Designing a minibinder against RidA

An isoleucine sits on a helix of the enamine deaminase RidA, a greasy side chain with a glutamate one turn away on either side. Our starting design, a 93-residue minibinder, lays its beta sheet across this spot. All structures and outcomes here are model predictions, so experiments might tell a different story.

The target sequence: MSDREIIVPPTMELIMDRAGYAPAVRVGNTLYCSGQVGRTRDMEVILNPEAQFIACWENLRTVLAEAGCTFDDIVDMTTYHVSMSEHMPVFRDVKNRLFPRGQCAWTCIGVAELAHPGLLLEIKCIAVIRQP

The starting binder: SLIPEDAEVEVEGAEEVPPDLLEKIVELVVERIVENVDRGRLPVGFTTEDGYYVAAIQTDDPQVFDVRVFDKKRPKEKAKVFTLRVTHPALAN

In silico complex, binder last:
């Protein structure tokens, strides 16, 4: 209750109000990030798989940056995939360009569906905030 | 052109992008890169008013970006891609 800080990028205040969740919660030096998906600022699902995956990573970066973190601060990551076999090659290509060599614990799992039609990827992570 | 005076740009491989669309995209990408230069790796993405999703992904050369253009009206089409070099003091390191 009093030990937590809600982390919300300015561009996600409307999403938080509508969906009833925080983009991230900081407790001490640990940042618990809500799962991110490939939606635009207007909550539109991006249908092209490559574009959706890039948008998903950009949304995650936006949340991390609000807490002063980068992808290098991620210590644990879970990725949830719809139709994993079909889309894994595109996912790996995007990840390799944006998230260099695995520096975190990673679980990769196929799921039947995500929260909205057309979503193919959700990324959930935990980051550790480093002091300057 | 709204490209900053201390920035130079060089475009390579943009044959599949209509010239007037390319000019608009390059200006927007450069603006976003300059706005976000302090954020480490720079995957910047945005939607244009005329229905495109554009992403610029920094390569191993900090001044070189892989730009991908997606037509939202044709979600099954592959991105049109080109290379953008942005010569700017903030990107040299």

Each variant is made from the best design so far and compared with it. Substitutions are always in the binder.

1. Should I25A, L42E and F70W be avoided? I25 and L42 have no steady target contact, while F70, on strand 4, rests against RidA's N48, E50, A51 and that isoleucine, I54. Result: No, they boost predicted binding and are carried forward. W70 keeps the ring's contacts and adds a hydrogen bond to target N48, which phenylalanine's side chain cannot make. E42 forms a salt bridge with target R61. The pose shifts, bringing binder V44 against target E58 and R61, and binder F46 against target A55. Either new polar contact could contribute.

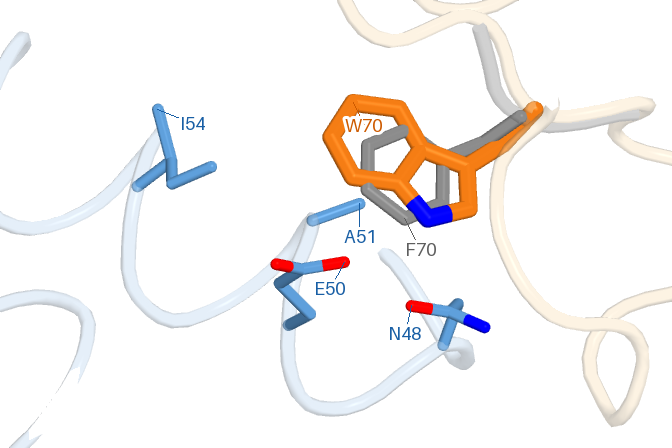
F70W beside target N48, E50, A51 and I54, with the old side chain gray, the new one orange and target residues blue. Each close-up shows one of several predicted models, with close polar atoms joined by dashes; the discussion ignores those that don't recur across predictions.

2. Is binding impaired by F46W, I57T, R68P and E77R? In the sheet, F46 covers target I46, I54, A55 and E58, I57 meets target R97 and L98, and R68 pairs with target E50. The backbone of loop residue E77 hydrogen-bonds to target N48. Result: Yes, it is predicted to be impaired. W46 misses both isoleucines, and T57 and P68 lose their partners, though the backbone bond survives. Lost packing and a proline within a strand are both plausible causes.

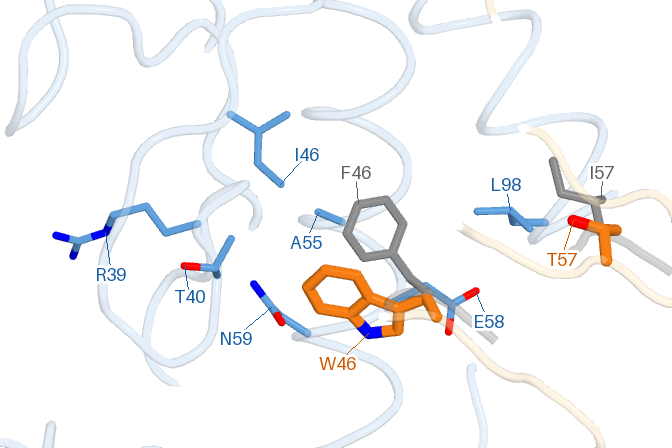
F46W and I57T, with target residues including I46, A55, E58 and L98.

3. Are E42T, A55L, D66W and W70Y expected to enhance or reduce affinity? E42 and D66 form salt bridges with target R61 and R97, respectively. Binder A55 and W70 both touch target I54, and W70 bonds to target N48. Result: They are expected to reduce it sharply. Both bridges vanish, the pose shifts, and Y70 hydrogen-bonds to target E50 instead. L55 only grazes RidA, so its bulk may displace the sheet.

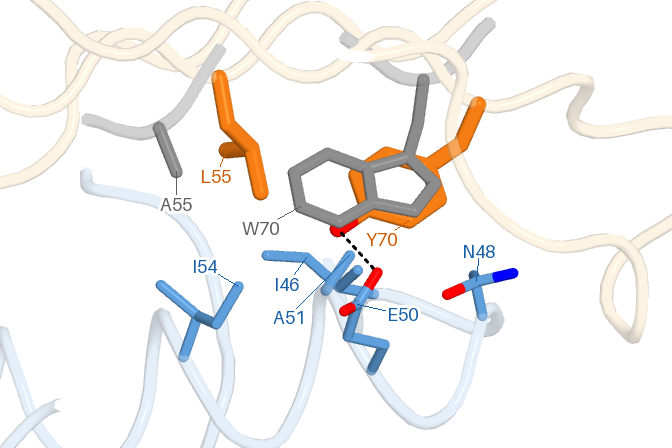
W70Y and A55L near target I46, N48, E50, A51 and I54.

4. Would E42W, A55W and P75F make a stronger or a weaker candidate? E42 pairs with target R61, and binder A55 touches target I54. P75, in a loop, leans on target L47 and bonds through its backbone to target N48. Result: Much weaker, the prediction suggests. No reliable pose emerges, so there are no contacts to read. The large aromatic side chains may simply not fit.

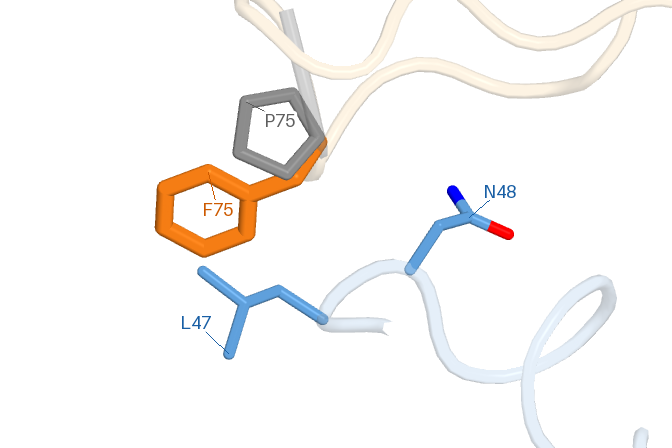
P75F beside target L47 and N48.

5. Which way do Y53N, D66E, W70A and E77D shift affinity? Y53, on strand 3, lies against target I46, D66 pairs with target R97, and both W70 and the E77 backbone bond to target N48. Result: Downward; predicted affinity drops steeply. The binder cannot be placed with confidence. Removing two aromatic side chains probably strips away much of its packing surface.

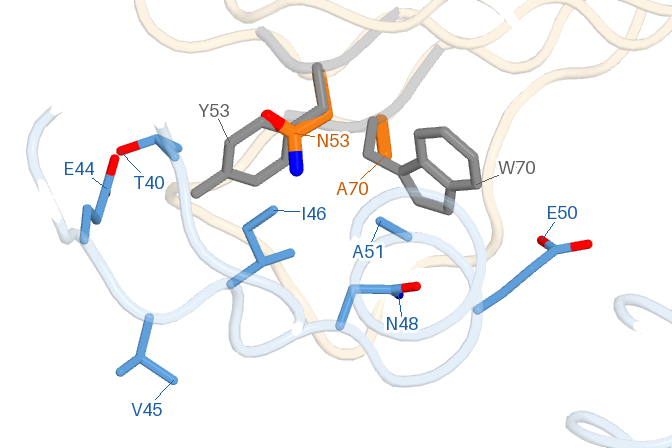
Y53N and W70A laid onto the earlier design's pose, with target residues including I46, N48, E50 and A51.

6. Should V44L and F46Q be avoided? Loop residue V44 touches target E58 and R61, while F46, on strand 2, spans target I46, I54, A55 and E58. Result: As a pair, yes; predicted binding drops. L44 keeps valine's partners, but Q46 loses both isoleucines. A polar amide is probably a poor replacement for a ring on this hydrophobic patch.

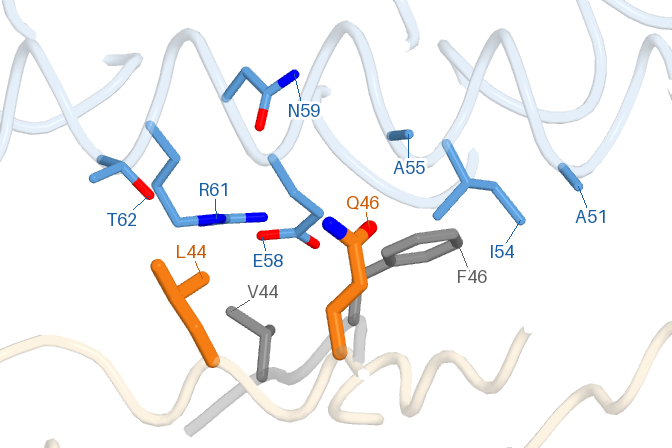
F46Q and V44L, with target residues including I54, A55, E58 and R61.

7. Is binding impaired by R32E, Y53I, A55K and A79K? R32, on helix 1, sits near the like-charged target R41. Binder Y53 and A55 touch target I46 and I54, respectively, and A79 brushes target E50. Result: Yes, modelled binding is severely impaired. No dependable pose is found. Burying a long, charged lysine against an isoleucine is one suspect, and losing the tyrosine ring is another.

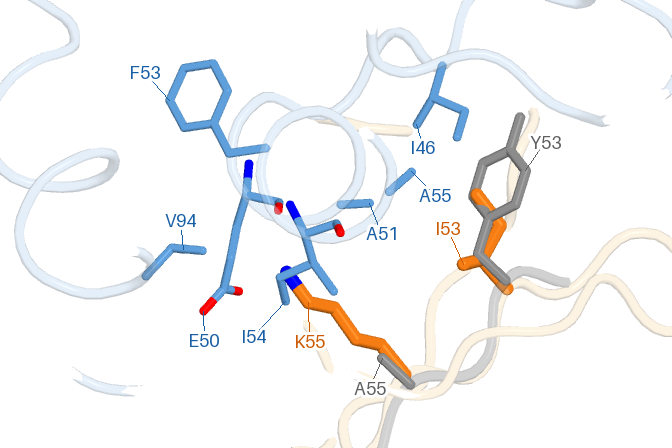
Y53I and A55K laid onto the earlier design's pose, with target residues including I46, A51 and I54.

8. Are V44R, T48S, R68H and A79G expected to enhance or reduce affinity? V44 meets target E58 and R61, and R68 pairs with target E50. T48 and A79 only skim target T40 and E50, respectively. Result: They are expected to reduce it. R44 gains a salt bridge to target E58 and a hydrogen bond to target T62, and S48 settles against target T40. However, R44 also approaches the positive target R61, H68 loses its salt bridge, and binder A55 leaves target I54. Those costs may outweigh the gains.

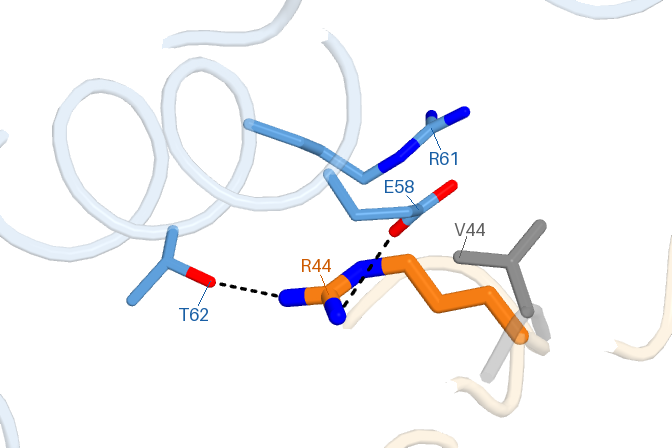
V44R among target E58, R61 and T62.

9. Would R41E and E77I make a stronger or a weaker candidate? Both lie in loops, where binder R41 lightly touches target E66 and the E77 backbone bonds to target N48. Result: Weaker, by prediction. I77 keeps the backbone bond, and E41 has no steady contact. These small changes explain little, although target E66 might repel the new glutamate.

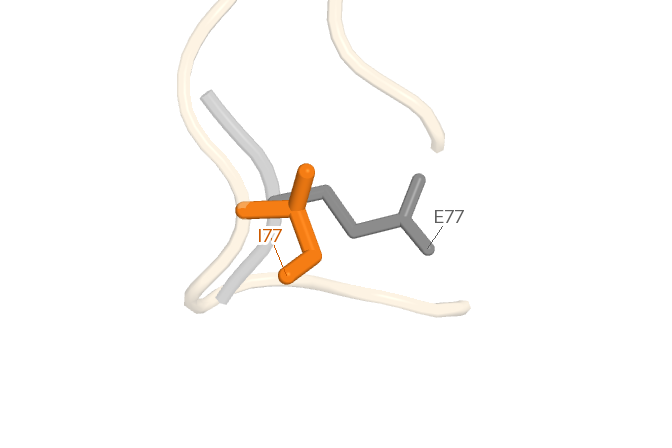
E77I, with no target residue close enough to be drawn.

10. Which way do D38N and V44S shift affinity? D38, on helix 1, has no steady target contact, while V44 rests against target E58 and R61. Result: Upward; predicted affinity rises, and this becomes the best design so far. N38 remains out of contact, S44 only grazes valine's partners, and binder F46 now also reaches target A51. A smaller neighbor may let that ring settle, but neither substitution is tested alone.

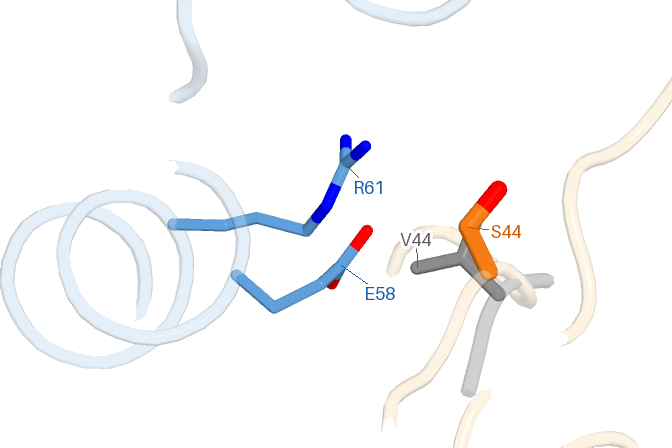
V44S beside target E58 and R61.

11. Should S44M, W70Y and K76R be avoided? S44 skims target E58 and R61, and K76 skims target N48. W70 bonds to that asparagine and covers target E50, A51 and I54. Result: Together, yes; computed binding drops. M44 and R76 make only glancing contact. Y70 moves its hydrogen bond to target E50 and loses target I54, while binder F46 loses target A51. Thinner packing on the helix may contribute.

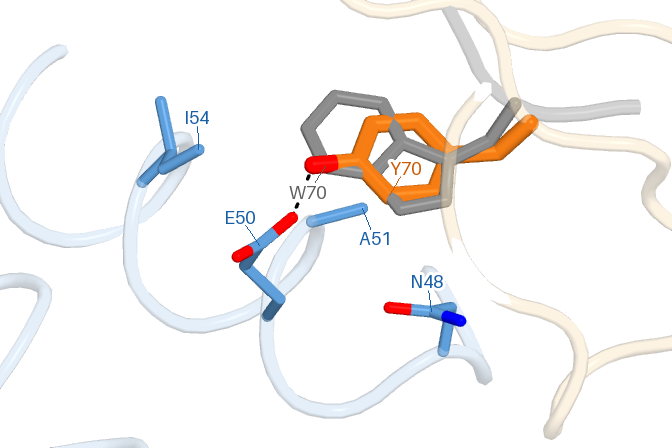
W70Y with target N48, E50, A51 and I54.

12. Is binding impaired by S44H and W70Y? Again, S44 lies at the edge of target E58 and R61, and W70 covers target N48, E50, A51 and I54. Result: No, predicted binding is roughly preserved, though the substitutions are not kept. Y70 behaves as before, and H44 presses against target E58 and R61, hydrogen-bonding to the glutamate. Binder E42 and F46 lose some packing. Either histidine offsets a cost of tyrosine, or tyrosine costs little and the previous drop comes from its companions.

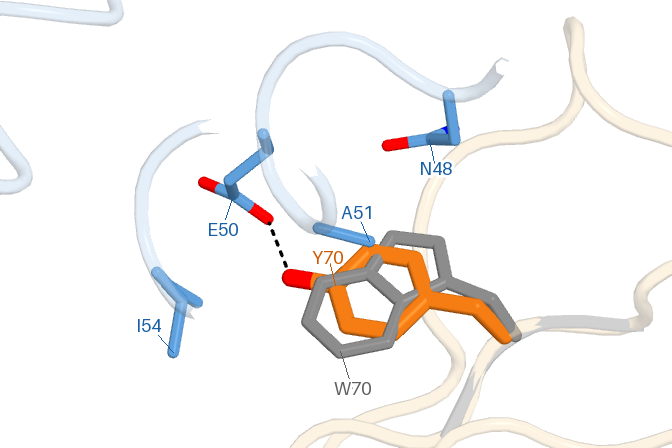
W70Y in this variant, beside target N48, E50, A51 and I54.

13. Are P18D, R32H, G45H and E49G expected to enhance or reduce affinity? G45, on strand 2, brushes target E58, and the others have no steady target contact. Result: They are expected to enhance it, and all are carried forward. H45 still only brushes that glutamate, the others remain out of contact, and binder I57 loses its packing against target R97. These contacts do not explain the gain.

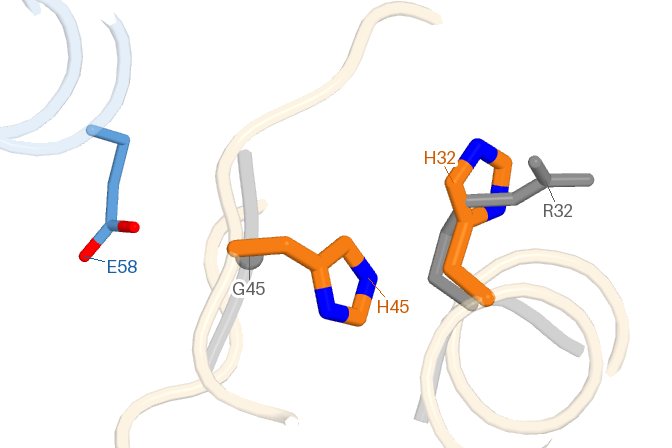
G45H and R32H, with target E58.

14. Would R41P, E42D, F46L and W70F make a stronger or a weaker candidate? Binder R41 now touches target A65 and pairs with target E66, while E42 touches target T70 and pairs with target R61. F46 and W70 share the patch around target I54. Result: Far weaker, according to the model. D42 keeps its salt bridge, but P41 loses contact. L46 gives up target I46 and E58, and F70 loses target I54 and the hydrogen bond to target N48. Shorter side chains probably leave too much of the site uncovered.

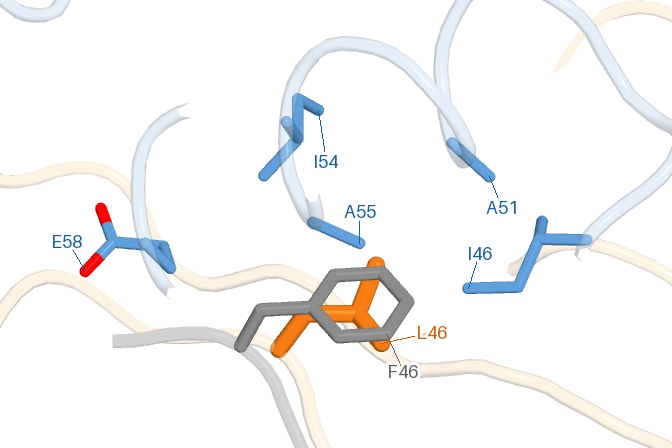
F46L among target I46, A51, I54, A55 and E58.

15. Which way do E42L, S44V, G49E and W70F shift affinity? Each restores a starting residue. E42 pairs with target R61, S44 skims target E58 and R61, G49 has no steady contact, and W70 bonds to target N48. Result: Downward; predicted affinity falls a long way. F70 keeps the ring's packing, but the hydrogen bond and salt bridge disappear, and neither V44 nor E49 holds a contact. The pose shifts, parting binder R41 from target E66 and binder F46 from target I46. As in variant 1, the polar contacts at positions 42 and 70 may help set the binder's orientation.

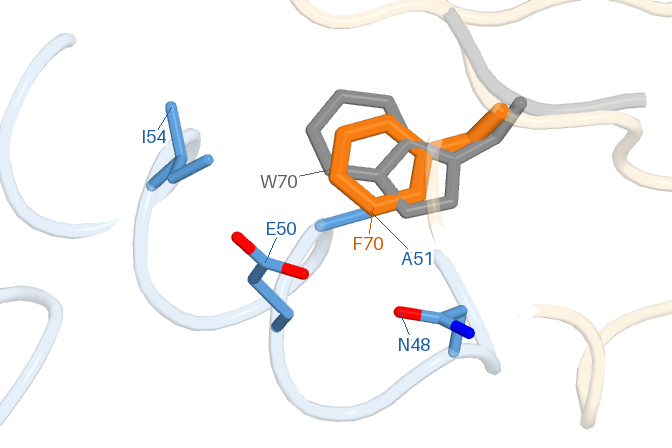
W70F beside target N48, E50, A51 and I54.

16. Should K72Y and E77D be avoided? Loop residue K72 forms a salt bridge with target E44, and the E77 backbone bonds to target N48. Result: Yes, the pair lowers predicted binding. D77 preserves the backbone bond, whereas Y72 finds no steady partner. The missing charge pair is the likeliest reason.

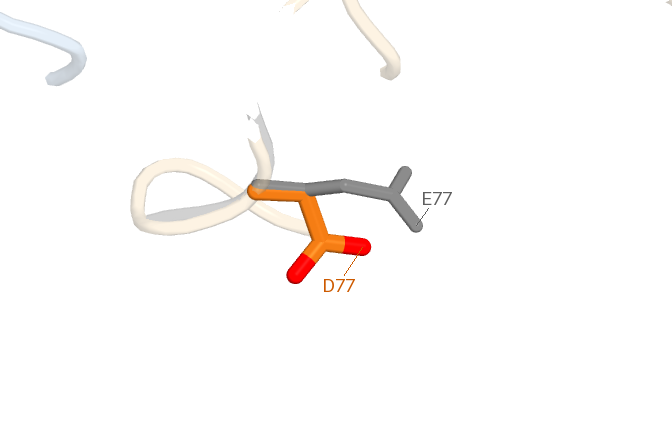
E77D, with no target residue near enough to be shown.

The best design overall is variant 13, which carries I25A, L42E and F70W, then D38N and V44S, then P18D, R32H, G45H and E49G. It is predicted to be far better than the start, and its interface is modelled with confidence.

Its sequence: SLIPEDAEVEVEGAEEVDPDLLEKAVELVVEHIVENVNRGREPSHFTTGDGYYVAAIQTDDPQVFDVRVWDKKRPKEKAKVFTLRVTHPALAN

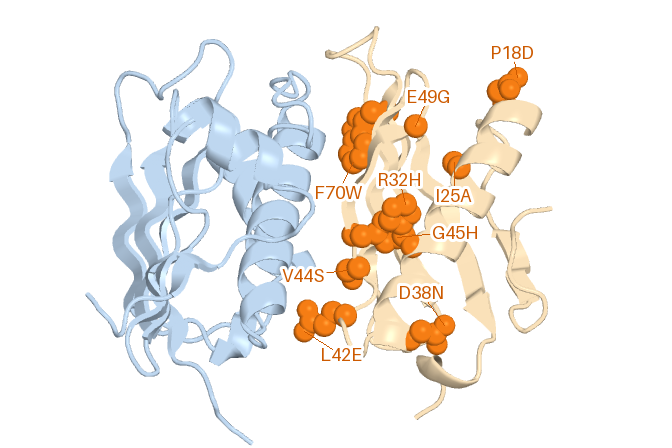
The whole final complex, with the target pale blue, the binder pale orange and side chains that differ from the start as orange spheres.

So what does RidA want from a binder? Since the substitutions come in groups, lessons about single positions are inferences. At the center, the predictions favor aromatic side chains over target A51 and I54: phenylalanine at binder position 46, which also reaches target I46, and tryptophan at 70, which also hydrogen-bonds to target N48. Tyrosine at 70 is tolerated in one combination. Binder Y53, a small A55 and I57 extend the packing over target I46, I54 and L98, respectively.

Around the rim, the predictions favor complementary charges, pairing binder R41, E42, D66, R68 and K72 with target E66, R61, R97, E50 and E44, in that order. The binder's backbone at 75 and 77 holds target N48, and a small serine serves well at binder position 44. The predictions argue against bulk or charge at binder position 55, removing the central rings, and giving up the rim's salt bridges.